Designing a minibinder against a bacterial GNAT family acetyltransferase

This site on a bacterial GNAT family acetyltransferase poses a problem of mixed chemistry. Exposed leucines lie on a helical surface among glutamates, and nearby runs a loop rich in proline and arginine. A binder has to cover greasy patches without denying the neighbouring charges either water or a partner.

Target sequence: MQALRIFRHVQDTLARYGASAALHDIGCHAVNVIAEFQILRGMTARLRDINDPSLFDAPGFHGRFVSSGELAERYEGAHELSSAFLLEASLRGDRCYALFEGDALASYGWYSNLPSPIDEHFVLHFARVYTYMYKGYTLPAYRGMRLHAVGMCRALREFTAEGKAGLISYVQSNNFASLRSVARMGYRIFGEVYLLRVGGRRLTYATKSCRDYDFRVEPTARPRRGDRSLPRVSGSRESP

Starting binder, 69 residues: MDRYLTVYRIFDRDDDDFSLFQLRFGNSTFLARIDKDGNIFIRLNDGYYYRIFFSDETRRRLAREIRSS

Folding the sequences together gives this model.
């Protein structure tokens, strides 16, 4: 029973973001009593729209793309870099741009050119001229230094040099802190996708403006249990 | 392609509709399968196979490793 937590969250939203945001948030929570409902706001960032040169600078830090193998070797499951995640990223060819202070990892972001899961039920598609930005992380000791924003802007510069039009991503419509943060970084919202899960059905709708970005969401292939005739290993195989 | 990934095909056939292989990445080992349509699924700790999308490079590497096993 999470009614008190939801009420406190709505009160916090009102105090921080105003009545319109609070009403939107209440509406979303009400629908989620009987279904799973999300509104994703699709957004792009283009290099030409980044006007603050300080977004490319983090004195004392250096940045580079880092392979999934190097991350697995050095950080093995730490900092939200699980072996399963890194394997999937490697198989997908996803790229990580990371910022370091000396040898210490400080912040990273992940980028993909392939259709990407939103959760276990839905997958996101987008125009090939954009690179999808998803998993961003700043280690606790380094928070408050804008390292995620700097990493993103540097990665955007590199992808633009490689011929991309920009970055593409989304924020849930009731995530007002993220909406403010991404707007300050130069993201522009272009449309929305509505996701509904009810009674085992998965329904999606993208607003008309999403067509210009090929921004659409489809149900994922349902996870499959192994065939009963297959060897079953629940995390413990006698031979690797 | 990441050299930390090793692929082994498993010849124990349980279903004519897909091929099984083992992936080793770092210190972790995963079971995987390819169905007849080319969809690739990775088995996670809950025992379920989840579909993932692969880069062209990864698909070519997997095809090579399957042929050589």
């Amino acid at each position: 029973m999470q009614a008190l937590r939801i009420f406190r969250h709505v009160q916090d939203t009102l105090a921080r973001y105003g009545a319109s945001a609070a009403l939107h948030d209440i509406g979303c929570h009400a629908v989620n009593v009987i279904a799973e409902f999300q509104i994703l706001r699709g957004m792009t960032a283009r290099l030409r729209d980044i006007n603050d040169p300080s977004l490319f600078d983090a004195p004392g830090f250096h940045g580079r793309f880092v392979s999934s193998g190097e991350l697995a070797e050095r950080y093995e499951g730490a900092h939200e870099l699980s072996s399963a995640f890194l394997l999937e990223a490697s198989l997908r060819g996803d790229r990580c741009y990371a910022l370091f202070e000396g040898d210490a990892l400080a912040s990273y972001g992940w980028y993909s050119n392939l259709p990407s899961p939103i959760d276990e039920h839905f997958v996101l598609h987008f125009a090939r001229v954009y690179t999808y930005m998803y998993k961003g992380y700043t280690l606790p000791a380094y928070r408050g230094m804008r390292l995620h924003a700097v990493g993103m802007c540097r990665a955007l510069r590199e992808f633009t040099a490689e011929g991309k039009a920009g970055l593409i991503s989304y924020v849930q419509s009731n995530n007002f802190a993220s909406l403010r943060s991404v707007a300050r970084m130069g993201y522009r919202i272009f449309g929305e996708v509505y996701l509904l899960r009810v009674g085992g059905r998965r329904l999606t709708y993208a607003t008309k403006s999403c067509r210009d970005y090929d921004f659409r969401v489809e149900p994922t292939a349902r996870p499959r249990r192994g065939d009963r005739s297959l060897p079953r290993v629940s995390g413990s195989r006698e031979s690797p | 392609m990441d050299r930390y990934l090793t692929v082994y095909r498993i010849f124990d056939r349980d279903d004519d509709d897909f091929s099984l292989f083992q992936l080793r990445f770092g210190n972790s080992t995963f079971l995987a399968r390819i169905d007849k349509d080319g969809n690739i699924f990775i088995r996670l700790n809950d025992g379920y196979y989840y579909r993932i999308f692969f880069s062209d490079e990864t698909r070519r590497r997997l095809a090579r490793e399957i042929r050589s096993s």

All structures and outcomes here are computed, and no affinity has been measured. Each step modifies the best design so far and is compared with it. Substitutions are always in the binder, and target residues are marked as such.

Step 1. Q22->V + T29->F alters two strand residues, neither in steady contact with the target. The predicted outcome is no real change in binding, and the starting design stays. The new side chains find no lasting partner either, so the added hydrophobic surface probably goes unused.

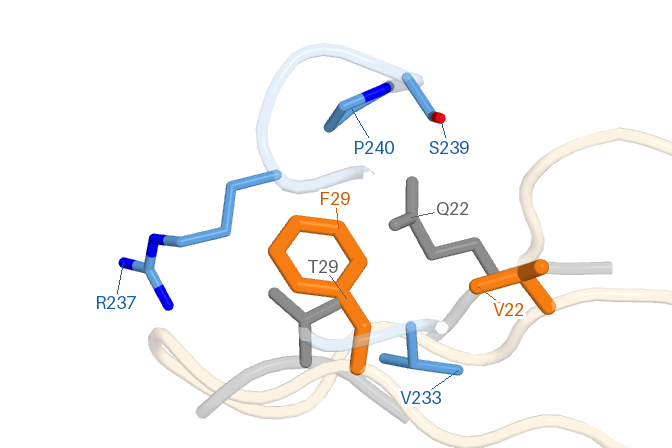
Q22->V + T29->F with target V233, R237, S239 and P240; in close-ups, old side chains are gray, new ones orange and target residues blue. Here and below, any dashes link polar atoms that lie close in one sampled model; the text follows the consensus of the predictions, so the two can differ.

Step 2. In F25->L + N27->L, the strand residue F25 lies against target S68, A72, L86, L87 and S90, while loop residue N27 hydrogen-bonds to target E76. Predicted binding decreases, and the pair is dropped. The variant cannot be placed reliably on the target. Leucine covers less area than phenylalanine and has no side-chain hydrogen-bond donor, so either substitution could be responsible.

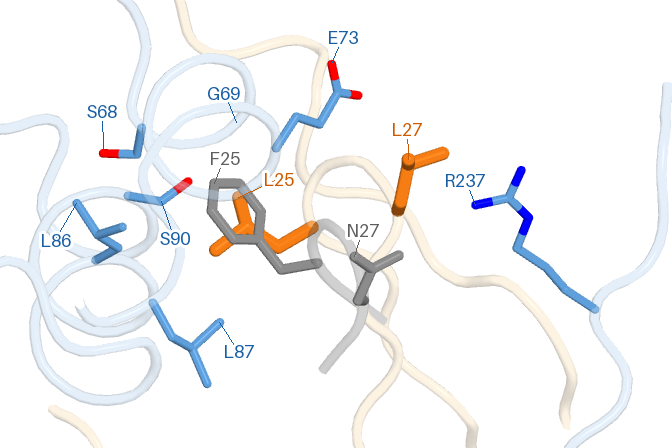
F25->L + N27->L with target S68, G69, E73, L86, L87, S90 and R237.

Step 3. R43->Q + F53->Y changes a strand arginine with no steady contact and a loop phenylalanine resting on target P115 and V123. The binder is expected to grip about as tightly as before, and neither substitution is kept. Its modelled position is uncertain, however, so this is weak evidence that the hydrophobic patch accepts a hydroxyl.

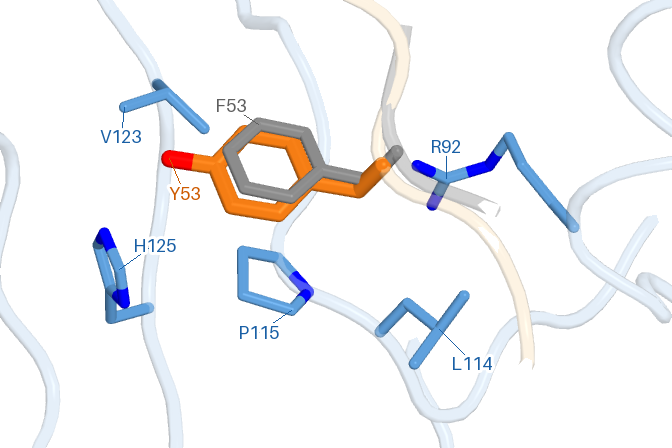
F53->Y with target R92, L114, P115, V123 and H125.

Step 4. R13->Q + L44->R replaces a loop residue and a strand residue, both without steady target contacts. This yields a tighter predicted binder, which becomes the best design so far. R44 forms a salt bridge with target E88, while Q13 has no partner. Binder L23 also reaches target L87, although F25 leaves target S90 and F54 eases off target L91. The new charge pair is the likeliest explanation, but it is not tested alone.

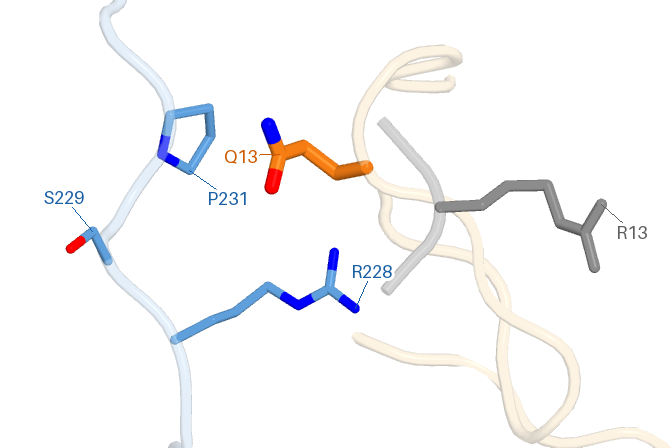
R13->Q with target R228, S229 and P231, the old binder laid onto the new pose.

Step 5. F30->Y + R44->Q alters the strand ring covering target S83, A84 and L87, together with the arginine paired with target E88. It is predicted to be detrimental and is discarded. Y30 keeps the packing and adds hydrogen bonds to the backbone of target S83 and A84, but Q44 loses hold of the glutamate. This supports the inference that the salt bridge matters, though the tyrosine hydroxyl may carry its own cost in lost hydration.

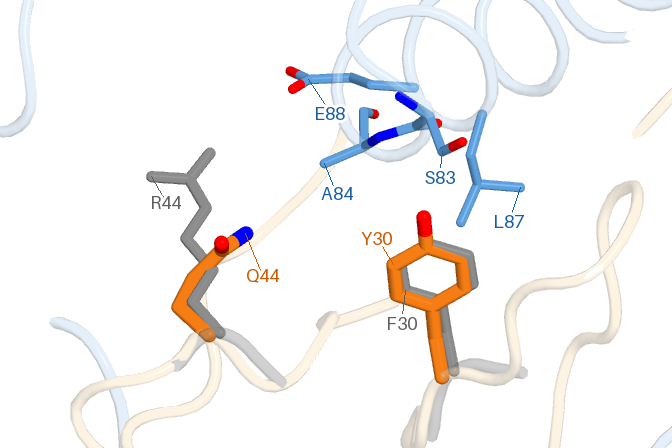
F30->Y + R44->Q with target S83, A84, L87 and E88.

Step 6. Y4->H + L23->W involves a loop tyrosine that lies on target G69 and E73 and hydrogen-bonds to the latter, and a strand leucine touching target L87. The outcome is a predicted loss of binding, so both are rejected. H4 preserves those tyrosine contacts, while W23 rests on target L91 instead of L87. The bulky indole may fit this surface less well, or the smaller histidine may cover too little.

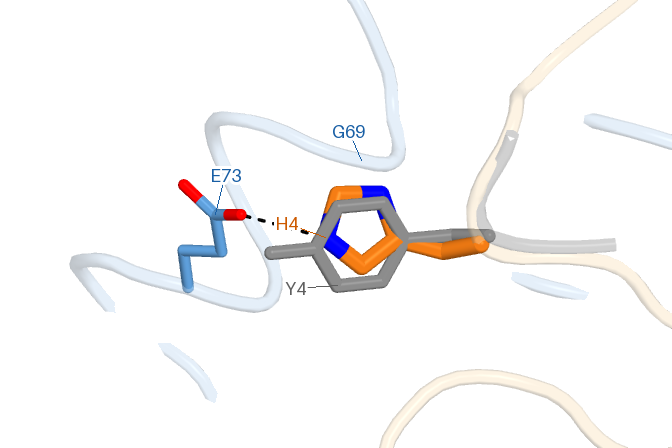
Y4->H with target G69 and E73.

Step 7. In L5->M + Y50->L, loop residue L5 only grazes target L87, S90 and L91, and strand residue Y50 sits on target P223. The computed change in binding is negligible, and the pair is set aside. The binder shifts: M5 settles against target L87 and L91, L50 merely brushes target E120, and binder D17 pairs with target R224. Gains and losses may cancel.

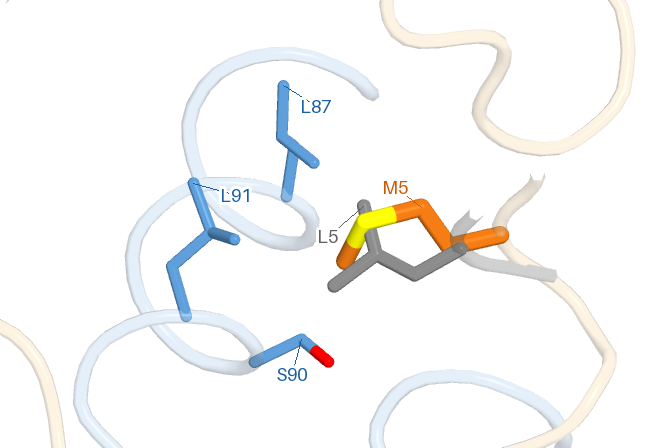
L5->M with target L87, S90 and L91.

Step 8. F54->Q + L62->I changes a loop residue that skims target L91, R92 and L114, and a helix residue with no steady contact. The binder is now expected to grip far more tightly, and both substitutions are carried forward. Q54 skims the same residues, I62 stays out of contact, and binder F18 newly meets target R224. These contacts do not explain so large a gain. Removing a poorly buried ring or adjusting the binder's own packing might contribute.

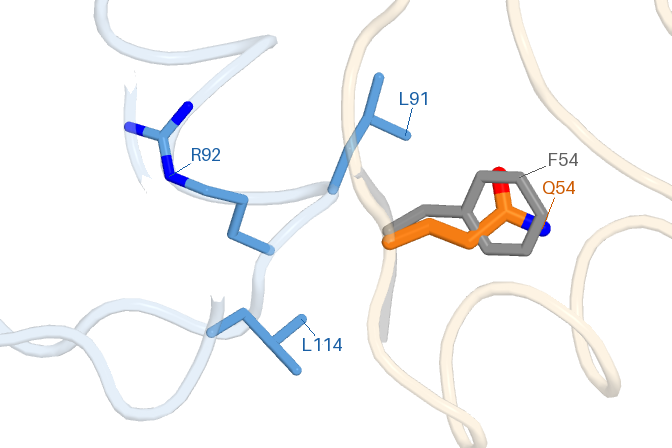
F54->Q with target L91, R92 and L114.

Step 9. S28->D + F41->L replaces a strand serine hydrogen-bonded to target S83 and a strand ring lying against target R224. The result is an equivalent binder by prediction, and it is not retained. D28 keeps the hydrogen bond and presses against target S83, whereas L41 has only a faint contact with the arginine. Neither original side chain appears indispensable.

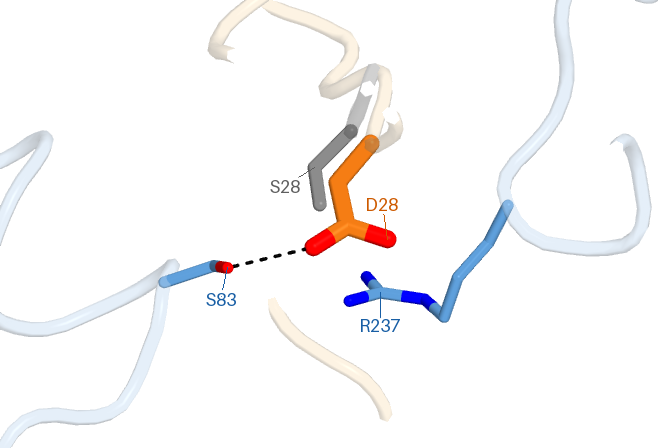
S28->D with target S83 and R237.

Step 10. In L5->M + R33->Q, L5 lightly touches target L87 and L91, and strand residue R33 lightly touches target R225 and D227. The pair is predicted to be neutral and is left behind. In a shifted pose, M5 again meets both leucines and Q33 hydrogen-bonds to target R224. Extra contacts evidently need not improve the prediction, perhaps because they remain exposed to water.

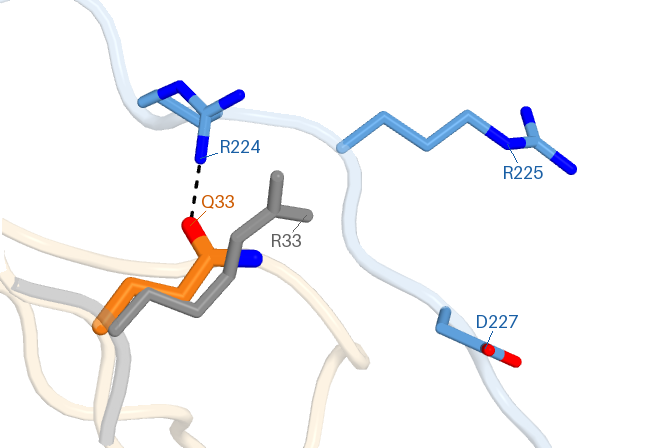
R33->Q with target R224, R225 and D227.

Step 11. M1->I + N27->F changes the terminal methionine, which rests on target S90, and a loop asparagine that by now has no steady contact. The predicted outcome is weaker binding, and the pair is dropped. I1 loses touch with the target, F27 only grazes target E76, and binder Y4 leaves target A72. The branched isoleucine may lack methionine's reach, and a phenyl ring offers a carboxylate little.

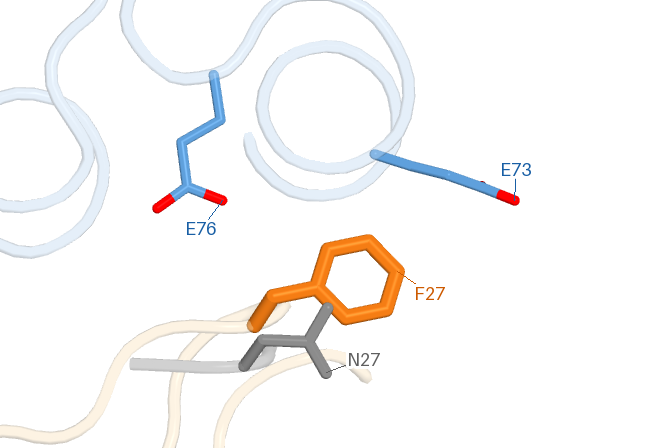
N27->F with target E73 and E76.

Step 12. I42->T + Q54->A alters a strand isoleucine lying on target L91 and the glutamine at the edge of target L91, R92 and L114. Computed binding is essentially unchanged, so I42 and Q54 stay. T42 makes only glancing contact with target E88 and L91, while A54 now rests on L91. Alanine may make up for the lost packing, and the result suggests that the gain in step 8 does not depend on the glutamine amide.

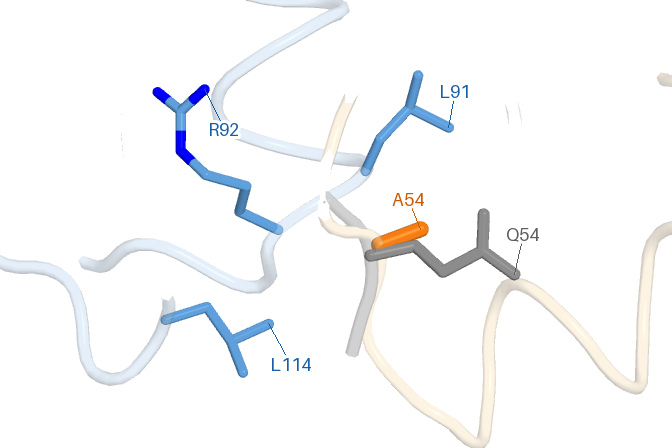
Q54->A with target L91, R92 and L114.

Step 13. F30->S + F41->Y changes the rings that cover target S83, A84 and L87 and target R224, respectively. The binder should grip about as tightly as the best design so far, which stays in place. S30 scarcely reaches target L87, and Y41 remains on the arginine. As the pose shifts, binder L5 and L23 close onto target L91, possibly compensating for the missing ring.

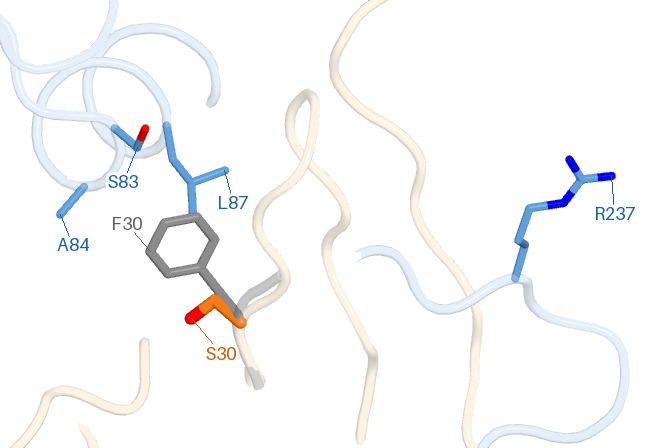
F30->S with target S83, A84, L87 and R237.

Step 14. In S28->H + Y48->K, S28 hydrogen-bonds to target S83, and strand residue Y48 lies along target P223, R224 and R225. This yields a binder of equivalent predicted strength, which is not adopted. The pose moves, and H28 hydrogen-bonds to both target E76 and S83. K48, however, comes close to the like charge of target R222, and binder Y49 loses its backbone hydrogen bond to target R224. These costs may offset the added bond.

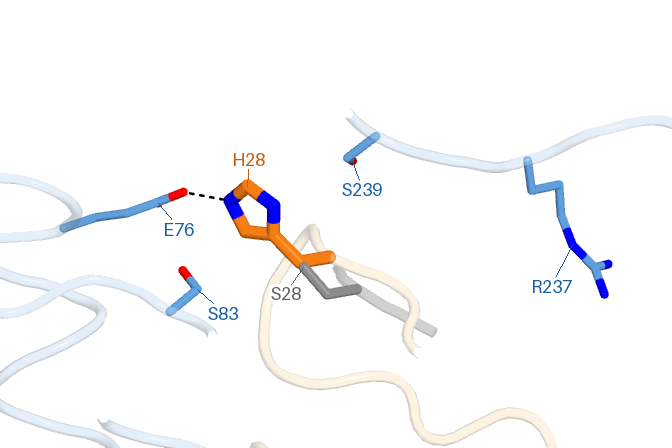
S28->H with target E76, S83, R237 and S239.

Step 15. L5->A + R33->M replaces two marginal contacts, L5 near target L87 and L91 and R33 near target R225 and D227. The pair is predicted to be beneficial and joins the best design so far. The binder reseats itself, with M33 against target P223 and A5 just brushing target L87. Binder M1 reaches target L91, and D2 hydrogen-bonds to the backbone of target S68. Removing the charge at 33 gave no gain in step 10, so nonpolar contact with the proline, room made by alanine, or both are likelier reasons.

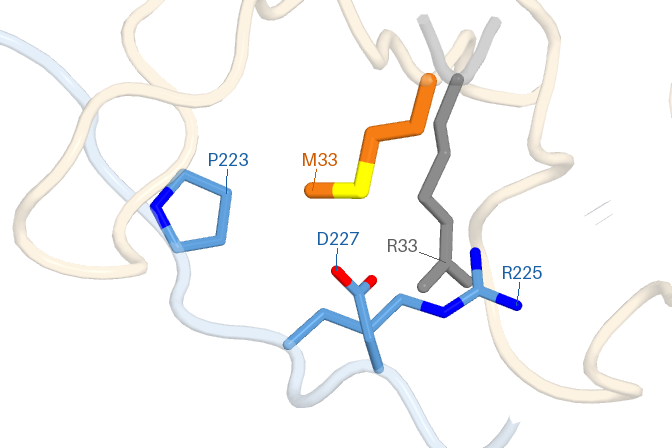
R33->M with target P223, R225 and D227.

Step 16. F18->Y + S55->A changes two loop residues: F18 rests on target P223, and S55 makes a backbone hydrogen bond with target L91. The outcome is a predicted loss of binding, and the pair is rejected. A55 keeps the backbone bond, but Y18 leaves the proline and only skims target R224. In the shifted pose, binder M1 loses target L91 and D2 loses target S68. Either substitution may have unsettled this seating.

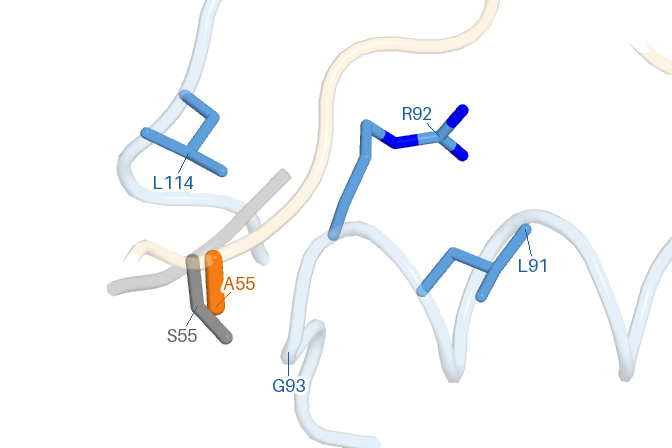
S55->A with target L91, R92, G93 and L114.

The overall best design is that of step 15, carrying L5->A + R13->Q + R33->M + L44->R + F54->Q + L62->I. It is predicted to bind far better than the starting design, and its interface is modelled with confidence.

Final sequence: MDRYATVYRIFDQDDDDFSLFQLRFGNSTFLAMIDKDGNIFIRRNDGYYYRIFQSDETRRRIAREIRSS

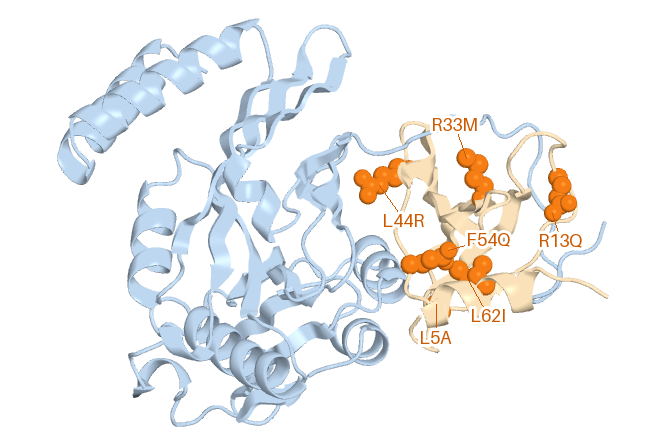
The final complex, with the target pale blue, the binder pale orange and side chains that differ from the start as orange spheres.

What does this target want from a binder? Because substitutions came in pairs, preferences at single positions remain inferences. On the helical surface, the predictions favor hydrophobic cover of target L86, L87 and L91, supplied by binder F25, L23, I42, I52 and M1, with F30 contributing but apparently replaceable. They favor a positive side chain at binder 44, opposite target E88. Binder Y4 covers target G69, A72 and E73, and position 28 accepts several hydrogen-bonding partners for target S83.

Along the target's loop, the favored design puts nonpolar F18, M33 and F41 around target P223, while binder Y49 and R51 pair with the backbone. Binder F53 covers target P115, V123 and H125, and S55 and T58 hydrogen-bond to the backbone of target L91. At the margins, the predictions favor a small residue at binder 5 and accept glutamine or alanine at 54.

The predictions caution against giving up the salt bridge, shrinking F25, enlarging L23 to tryptophan, or placing a hydrophobic residue at 27 beside target E76. Replacing M1, Y4, F18 or S55 also accompanies weaker predicted binding.